Researcher: What is the target?

Modeller: Cofilin, an actin-binding protein, from Naegleria gruberi.

Researcher: The binder is a 74-residue minibinder, and these are the sequences.

Target: MLNCQFDDEIIQTYEEMRMGKGDHKELKFLVLKVEENSVLIDHDLTKLSTLEELTNQLPEKNTRFIIYHLDFEMPSQNTNSQVKEGSRTKMMFITWCPNETNVKEKFQVAAIVKTVKHKLTGLSTTIHCSNRNEIDEKSMIEKCLTFMK

Starting binder: EEEEEDGDDYFDREIRRLLERMANRLFRLLLRLEEEEEEEDEEQRIRRKKIRAIALYALYIAQLFLDYLEARSR

The two are predicted to dock like this:
């Protein structure tokens, strides 16, 4: 059985992000990369400020896992209220695998993705993206709303 | 002169192209199997695990063949 080495920093950072505590409580996305038999934080991508910046800098030929802290407001039917309905937080798991990723890397991703997701408790929804326009906040919200029915 | 090498390179290139196409299809299947699960009975869950194992093994074999072809190409 393949053992994937998982950097301890990932678990701590993810928990802080998910729970809203600690140094990474404001983190909007956590980006992971696979190098040899290890899953590591991609600090250069993780330090970016917006999803648009991240999407523009994703590699054209390499995979990444992106954990995205999705925040949105539930639709409201109350036309006489100025108070917004409750907000929702969903931890999205995005597999970035562009078409030009080589087969060896595709195999590595396919072999470990279940293990990675298992180590990250509380993930809501998985999406797979091969091009930059698929990483879209409106689309993620729509997918979340569908599952909440 | 170079026609003999062109013939061998053409054959290897076509096999590589076919292997990459098959690998891409297997990879997309594997990713789909990892998306959010809906309710399924025990038999469907076992079947899905078997399909995943077979697809993952096939993808591994394709990767080995592509590595072999690369090593062979001088």
């Amino acid at each position: 059985m393949l053992n994937c080495q998982f950097d301890d920093e990932i678990i701590q950072t993810y928990e802080e992000m998910r729970m809203g505590k600690g140094d990474h409580k404001e983190l909007k996305f956590l980006v992971l990369k696979v190098e040899e038999n290890s899953v590591l934080i991609d600090h250069d991508l993780t330090k970016l400020s917006t999803l648009e910046e991240l999407t523009n800098q994703l590699p054209e030929k390499n995979t990444r896992f992106i954990i995205y802290h999705l925040d949105f407001e539930m639709p409201s039917q109350n036309t006489n209220s100025q108070v917004k309905e409750g907000s929702r937080t969903k931890m999205m798991f995005i597999t970035w695998c562009p078409n030009e990723t080589n087969v060896k890397e595709k195999f590595q991703v396919a072999a470990i993705v279940k293990t990675v997701k298992h180590k990250l408790t509380g993930l809501s929804t998985t999406i797979h993206c091969s091009n930059r326009n698929e990483i879209d906040e409106k689309s993620m919200i729509e997918k979340c709303l569908t599952f909440m029915k | 002169e170079e026609e003999e090498e062109d013939g061998d390179d053409y054959f290897d290139r076509e096999i590589r192209r076919l292997l990459e196409r098959m690998a891409n299809r297997l990879f997309r299947l594997l990713l789909r199997l990892e998306e959010e699960e809906e309710e399924e009975d025990e038999e469907q869950r076992i079947r899905r695990k078997k399909i995943r194992a077979i697809a993952l093994y096939a993808l591994y074999i394709a990767q080995l063949f592509l590595d072999y072809l690369e090593a062979r190409s001088r």

Where is the site?

Modeller: Mainly on the target's helical stretch from Val103 to Lys114, where nonpolar side chains lie among lysines, with strand residues Cys97 and His128 nearby. Two binder helices face it. All structures and outcomes here come from computation, not laboratory measurement. Each trial alters the template, the best design so far.

Researcher: The first trial changes the binder's second helix: Leu56 to Met, Leu59 to Val and Leu66 to Met. These would impair recognition. True?

Modeller: True, predicted recognition falls sharply. Position 56 still meets target Phe107, Ala110 and Ala111, position 59 meets Phe107, and position 66 meets Val103. With the partners unchanged, the contacts don't explain the loss. The starting design remains the template.

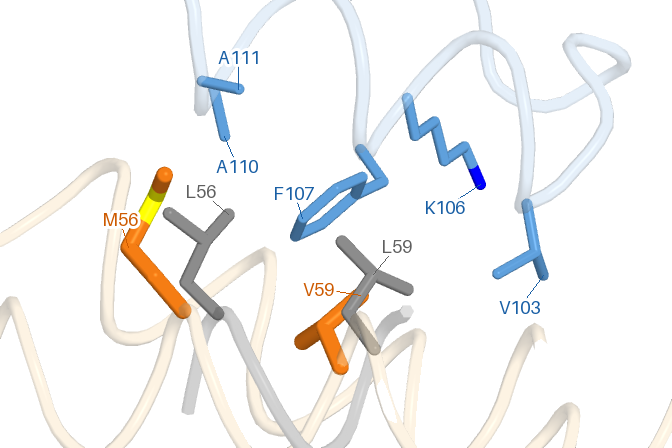
Leu56 to Met and Leu59 to Val near target Phe107, Ala110 and Ala111, with old side chains gray, new ones orange and target residues blue. In every panel, a dashed line is a polar contact in that particular model; only those that persist from model to model count as bonds in the text.

Researcher: Do Arg52 to Asn, Leu59 to Met and Tyr60 to Val, on the same helix, reduce the binder's hold?

Modeller: Yes, the predicted hold is much reduced, and the binder cannot be placed reliably. Removing Arg52 might relieve repulsion from target Lys114, but Leu59 and Tyr60 both lie against target Phe107, and a small valine may cover that ring poorly.

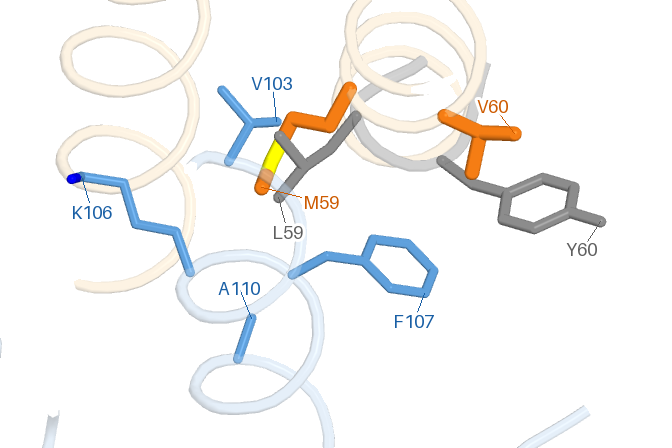
Leu59 to Met and Tyr60 to Val near target Val103 and Phe107.

Researcher: What is the net effect of Leu31 to Tyr and Glu34 to Leu, on the first helix, with Leu56 to Asn?

Modeller: A large predicted loss, with no dependable placement. In the template, Leu31 touches target His128 and forms a backbone hydrogen bond with it, while Glu34 lies by target Val113, Lys114 and Lys117. The substitutions remove an acid near lysines and put a polar amide at the nonpolar patch Leu56 covers. Either could be costly.

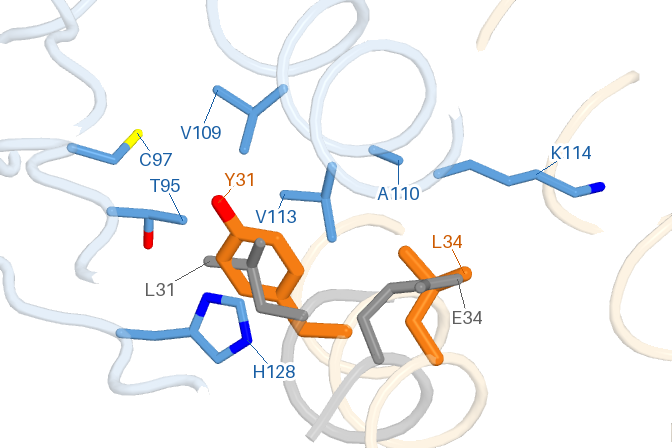
Leu31 to Tyr and Glu34 to Leu near target Val113, Lys114 and His128.

Researcher: Are Ala23 to Val, Glu36 to Asp and Leu56 to Val a gain or a loss?

Modeller: Seemingly a large loss, with the modelled binding position uncertain. On the first helix, Ala23 sits against target Val103, while Glu36 only grazes the target. Valine favors helices less than alanine or leucine does, and it may crowd position 23 or fall short at 56.

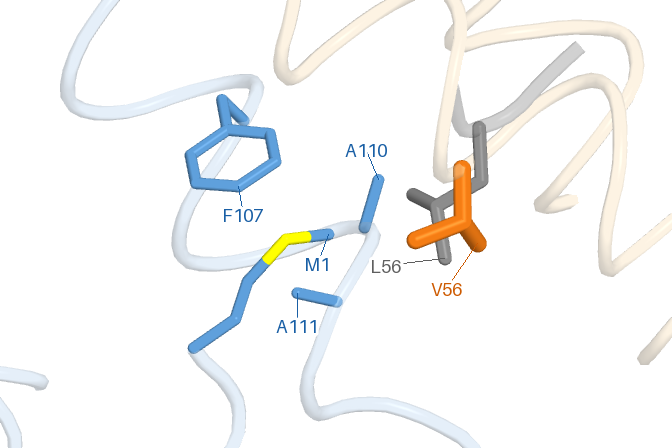
Leu56 to Val near target Phe107, Ala110 and Ala111.

Researcher: Phe27 to Leu, Glu34 to Arg and Gln63 to Tyr would impair recognition. True?

Modeller: True, predicted recognition is far poorer, and the binder shifts. On the first helix, Phe27 spans target Cys97, Lys106, Val109 and Ala110, and the smaller leucine misses Val109. Arg34 finds no stable partner, perhaps repelled by the lysines. Tyr63, on the second helix, keeps glutamine's contact with target Lys104, and Leu31 newly reaches target Val113.

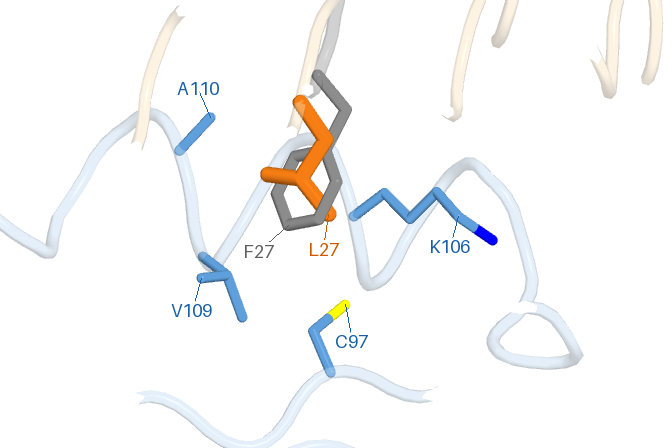
Phe27 to Leu near target Cys97, Lys106, Val109 and Ala110.

Researcher: Do Glu34 to Asp, Tyr60 to Phe and Gln63 to Thr reduce the hold?

Modeller: No, the predicted hold becomes firmer. Asp34 leaves target Lys114 but keeps Val113, forms a salt bridge with Lys117 and hydrogen-bonds to His128. Phe60 stays against target Phe107. Thr63 touches target Val103 and Phe107 as well as Lys104. The shorter acid and threonine's methyl group may fit more snugly, though their contributions cannot be separated. All three substitutions enter the template.

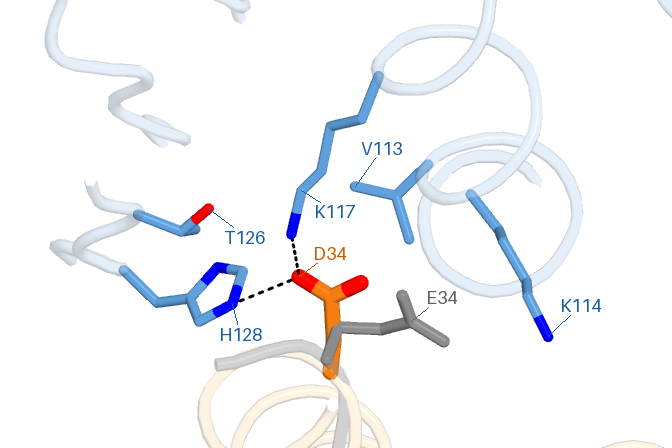
Glu34 to Asp near target Val113, Lys117 and His128.

Researcher: What is the net effect of Leu31 to Asp, Asp34 to Phe and Glu37 to Lys, all on the first helix?

Modeller: A large net loss is predicted, and the binder's location becomes unclear. Asp34 and Glu37 pair with target Lys117 and Lys114, respectively. Both acids disappear, and Lys37 brings a like charge, which plausibly hurts. Asp31 also offers target His128 less nonpolar surface than leucine does.

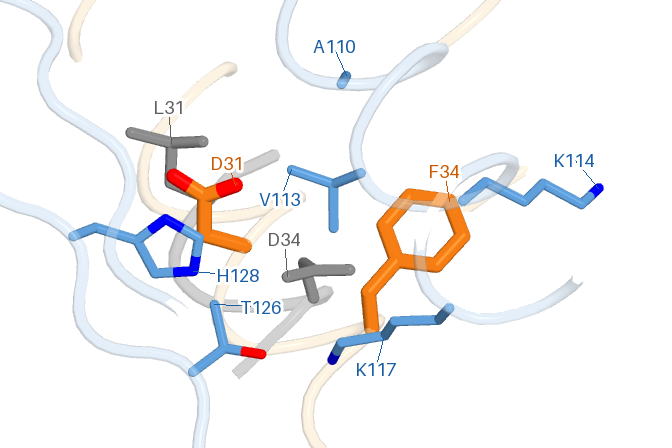
Asp34 to Phe and Leu31 to Asp near target Val113, Lys117 and His128.

Researcher: Gain or loss for Phe27 to Trp, Leu31 to Asp and Asp67 to Asn?

Modeller: Apparently a heavy loss, with no trustworthy arrangement predicted. Tryptophan may be too bulky for Phe27's place between target Cys97 and Ala110. Position 31 again trades leucine for a charge, and neutral Asn67 cannot keep the second helix's salt bridge to target Lys104.

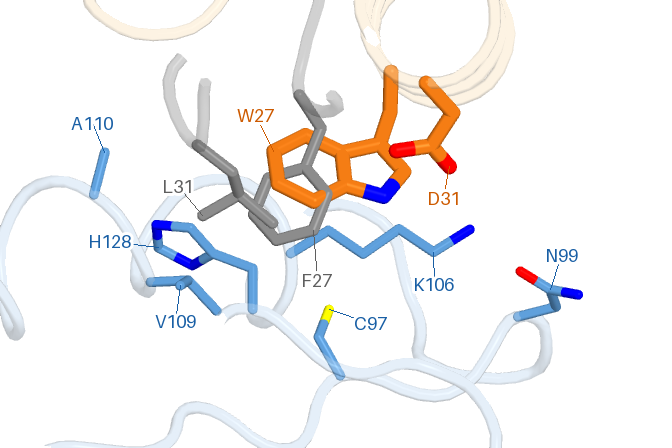
Phe27 to Trp and Leu31 to Asp near target Cys97, Val109 and His128.

Researcher: Glu35 to Met, Leu56 to Glu and Phe60 to Tyr would impair recognition. True?

Modeller: True, modelled recognition suffers greatly. Glu56 forms a salt bridge with target Lys114 but abandons Phe107, Ala110 and Ala111, probably a poor exchange. Met35, on the first helix, loses glutamate's contact with target His128 and its salt bridge to Lys143. Tyr60 keeps target Phe107 and adds Met1. Elsewhere, Phe27 loses target Ala110 and Asp34 loses Val113.

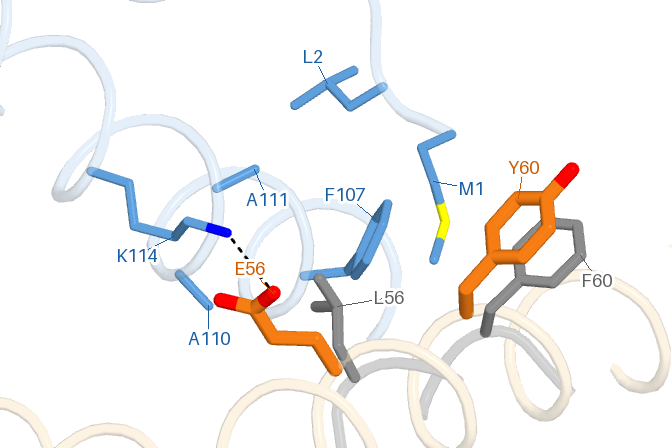
Leu56 to Glu and Phe60 to Tyr near target Met1, Phe107 and Lys114.

Researcher: Do Leu30 to Val, Glu38 to Asn and Leu59 to Val reduce the hold?

Modeller: Yes, the expected hold is far weaker. Val30, on the first helix, scarcely reaches target Ala110, which leucine rests against. Val59 still meets target Phe107, and loop position 38 is marginal either way. Although binder Glu20 gains target Val103, Phe27 loses Val109 and Asp34 no longer rests against His128. Shortening two leucines may loosen the fit.

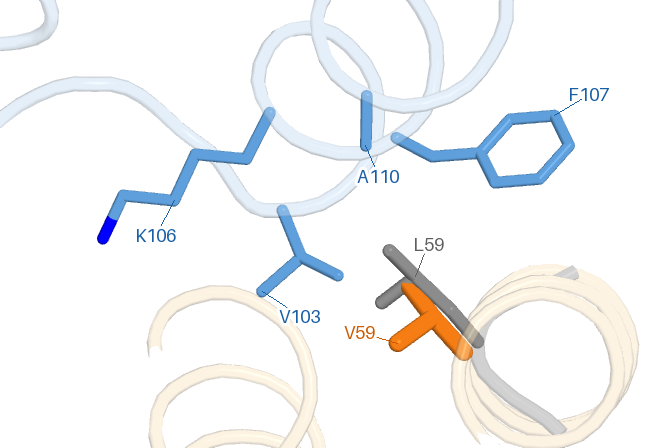
Leu59 to Val near target Phe107 and Ala110.

Researcher: What is the net effect of Leu31 to Thr, Asp34 to Met and Glu35 to Lys?

Modeller: A steep predicted loss. Thr31 and Met34 still touch target His128, but both hydrogen bonds to it vanish, as do the salt bridges to target Lys117 and Lys143. Phe27 also loses target Val109, and Thr63 loses Lys104. Nonpolar contact seems an inadequate replacement for acids along this basic edge.

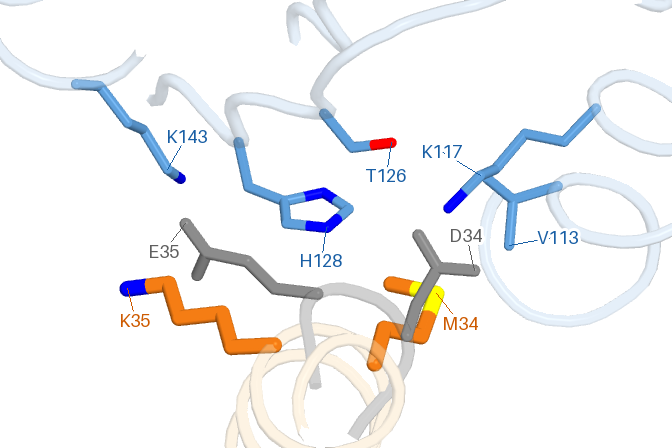
Asp34 to Met and Glu35 to Lys near target Lys117, His128 and Lys143.

Researcher: Are Arg52 to Ala, Phe60 to Ile and Thr63 to Asp a gain or a loss?

Modeller: Seemingly a major loss, with the predicted docking in doubt. Alanine lacks the reach that lets Arg52 touch target Lys114, and isoleucine removes a ring beside target Phe107. Asp63 could suit target Lys104, but it brings charge to where threonine also meets nonpolar Val103 and Phe107.

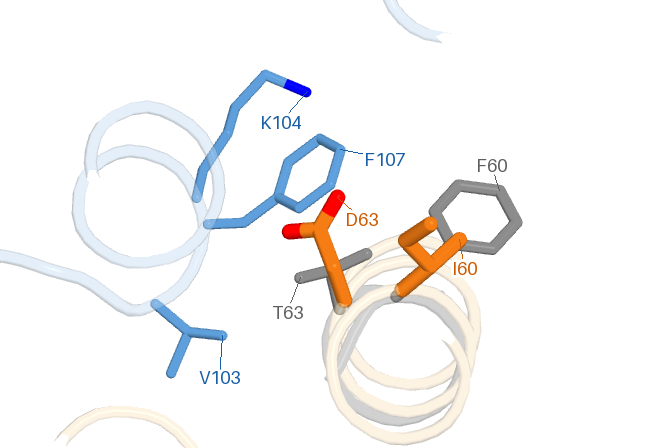
Thr63 to Asp and Phe60 to Ile near target Val103, Lys104 and Phe107.

Researcher: Phe60 to Trp, Leu66 to Phe and Asp67 to Leu would impair recognition. True?

Modeller: True, recognition is predicted to be much worse, and no placement is convincing. The larger side chains may crowd target Phe107 and Val103, which Phe60 and Leu66 respectively touch. Leu67 also cannot form aspartate's salt bridge with target Lys104.

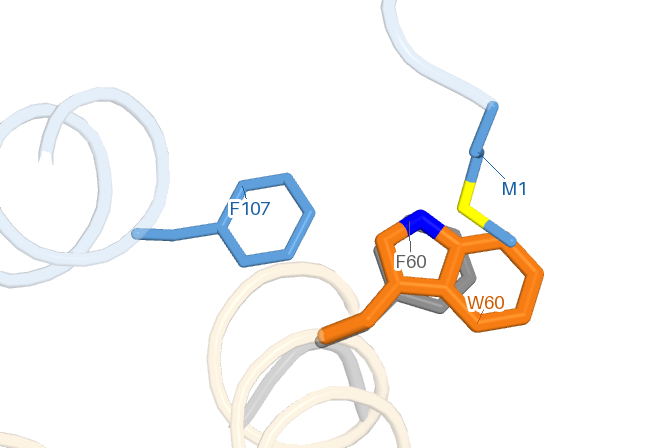
Phe60 to Trp near target Met1 and Phe107.

Researcher: Do Leu30 to Ile, Glu39 to His and Phe60 to Tyr reduce the hold?

Modeller: No, the computed hold is firmer. Ile30 keeps target Ala110, Tyr60 keeps target Phe107, and loop position 39 has no lasting contact before or after. Binder Glu20 gains target Val103, yet Asp34 loses Val113 and its bonds to Lys117 and His128, and binder Arg48 approaches the like-charged Lys114. The contacts don't account for the gain. All three substitutions join the template, and Tyr60's presence here suggests that its earlier loss lies with the accompanying Met35 or Glu56.

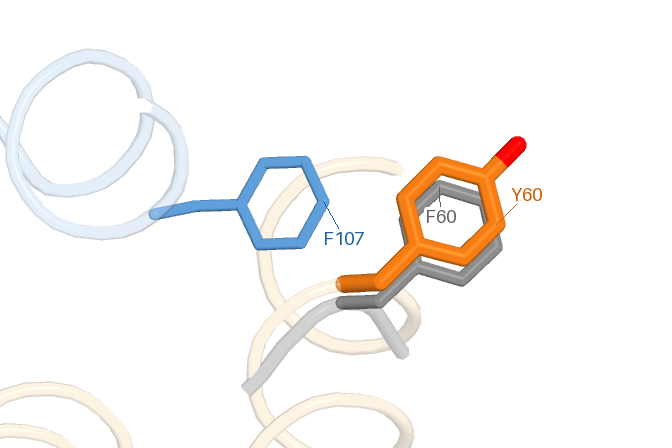
Phe60 to Tyr beside target Phe107.

Researcher: What is the net effect of Phe27 to Pro, Glu35 to Tyr and Thr63 to Val?

Modeller: A large loss in predicted binding. Pro27 keeps only target Lys106, giving up Cys97, Val109 and Ala110, and proline tends to disrupt helices. Val63 loses target Val103, while position 35 stays peripheral. Asp34 regains target Lys117 and Leu31 reaches Val113, but Glu37 loses its salt bridge to Lys114.

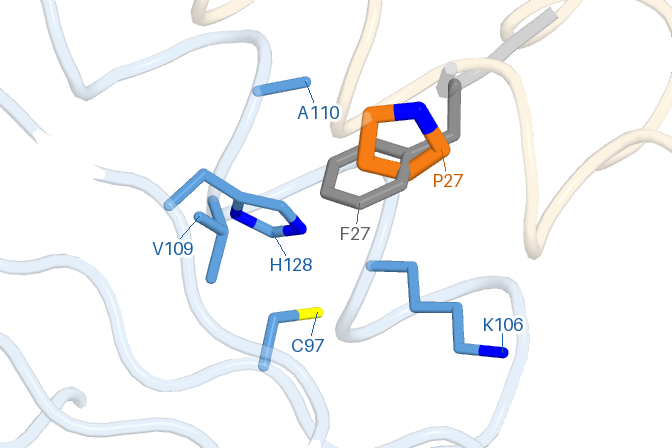
Phe27 to Pro near target Cys97, Lys106, Val109 and Ala110.

Researcher: Gain or loss for Glu37 to Asp, Glu38 to Tyr and Leu59 to Tyr?

Modeller: A large loss, by the prediction. Tyr59 reaches beyond target Phe107 to Val103, Lys106 and Ala110 and hydrogen-bonds to the target backbone, while Asp34 recovers its bonds to Lys117 and His128. However, the shorter Asp37 loses the salt bridge to target Lys114, and Tyr38 loses glutamate's contact with target Phe147. Those losses may dominate, or tyrosine may fit awkwardly despite its extra contacts.

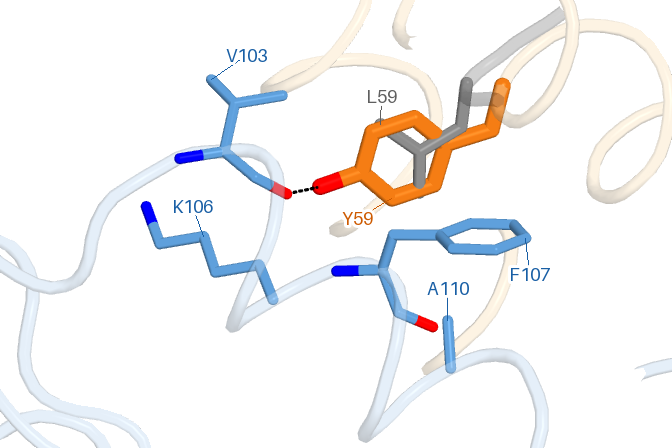
Leu59 to Tyr near target Val103, Lys106, Phe107 and Ala110.

Researcher: Which design is best overall?

Modeller: The template carrying Leu30 to Ile, Glu34 to Asp, Glu39 to His and Gln63 to Thr, with position 60 back at tyrosine. It is predicted to bind better than the start, with a confidently modelled interface.

Its sequence: EEEEEDGDDYFDREIRRLLERMANRLFRLILRLDEEEEHEDEEQRIRRKKIRAIALYALYIATLFLDYLEARSR

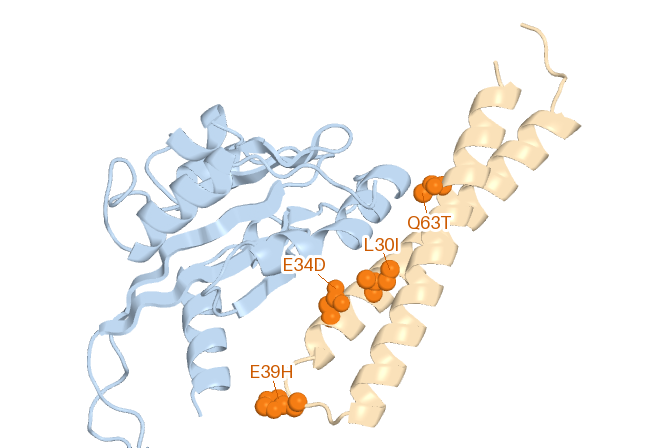
The whole final complex, with the target pale blue, the binder pale orange and side chains that differ from the start as orange spheres.

Researcher: What does this target want from a binder?

Modeller: The predictions favor close nonpolar cover of its exposed helix, with acids around the edge. Every trial combines substitutions, so individual preferences are inferences.

On the binder's second helix, they favor Leu56 and Leu59, with phenylalanine or tyrosine at 60, around target Phe107. Thr63, Leu66 and the first helix's Ala23 cover target Val103. Also on the first helix, Phe27 spans target Cys97, Lys106, Val109 and Ala110, leucine or isoleucine at 30 meets Ala110, and Leu31 meets His128.

Among polar positions, Asn24 hydrogen-bonds to target Lys106 and Glu37 pairs with Lys114. Acids also look preferable at 34 and 67, although the best design does without Asp34's salt bridge.

The predictions argue against valine in place of the interface leucines, polar residues at 31 or 56, tryptophan at 27 or 60, proline in the first helix, and swapping acids for positive charges near the target's lysines.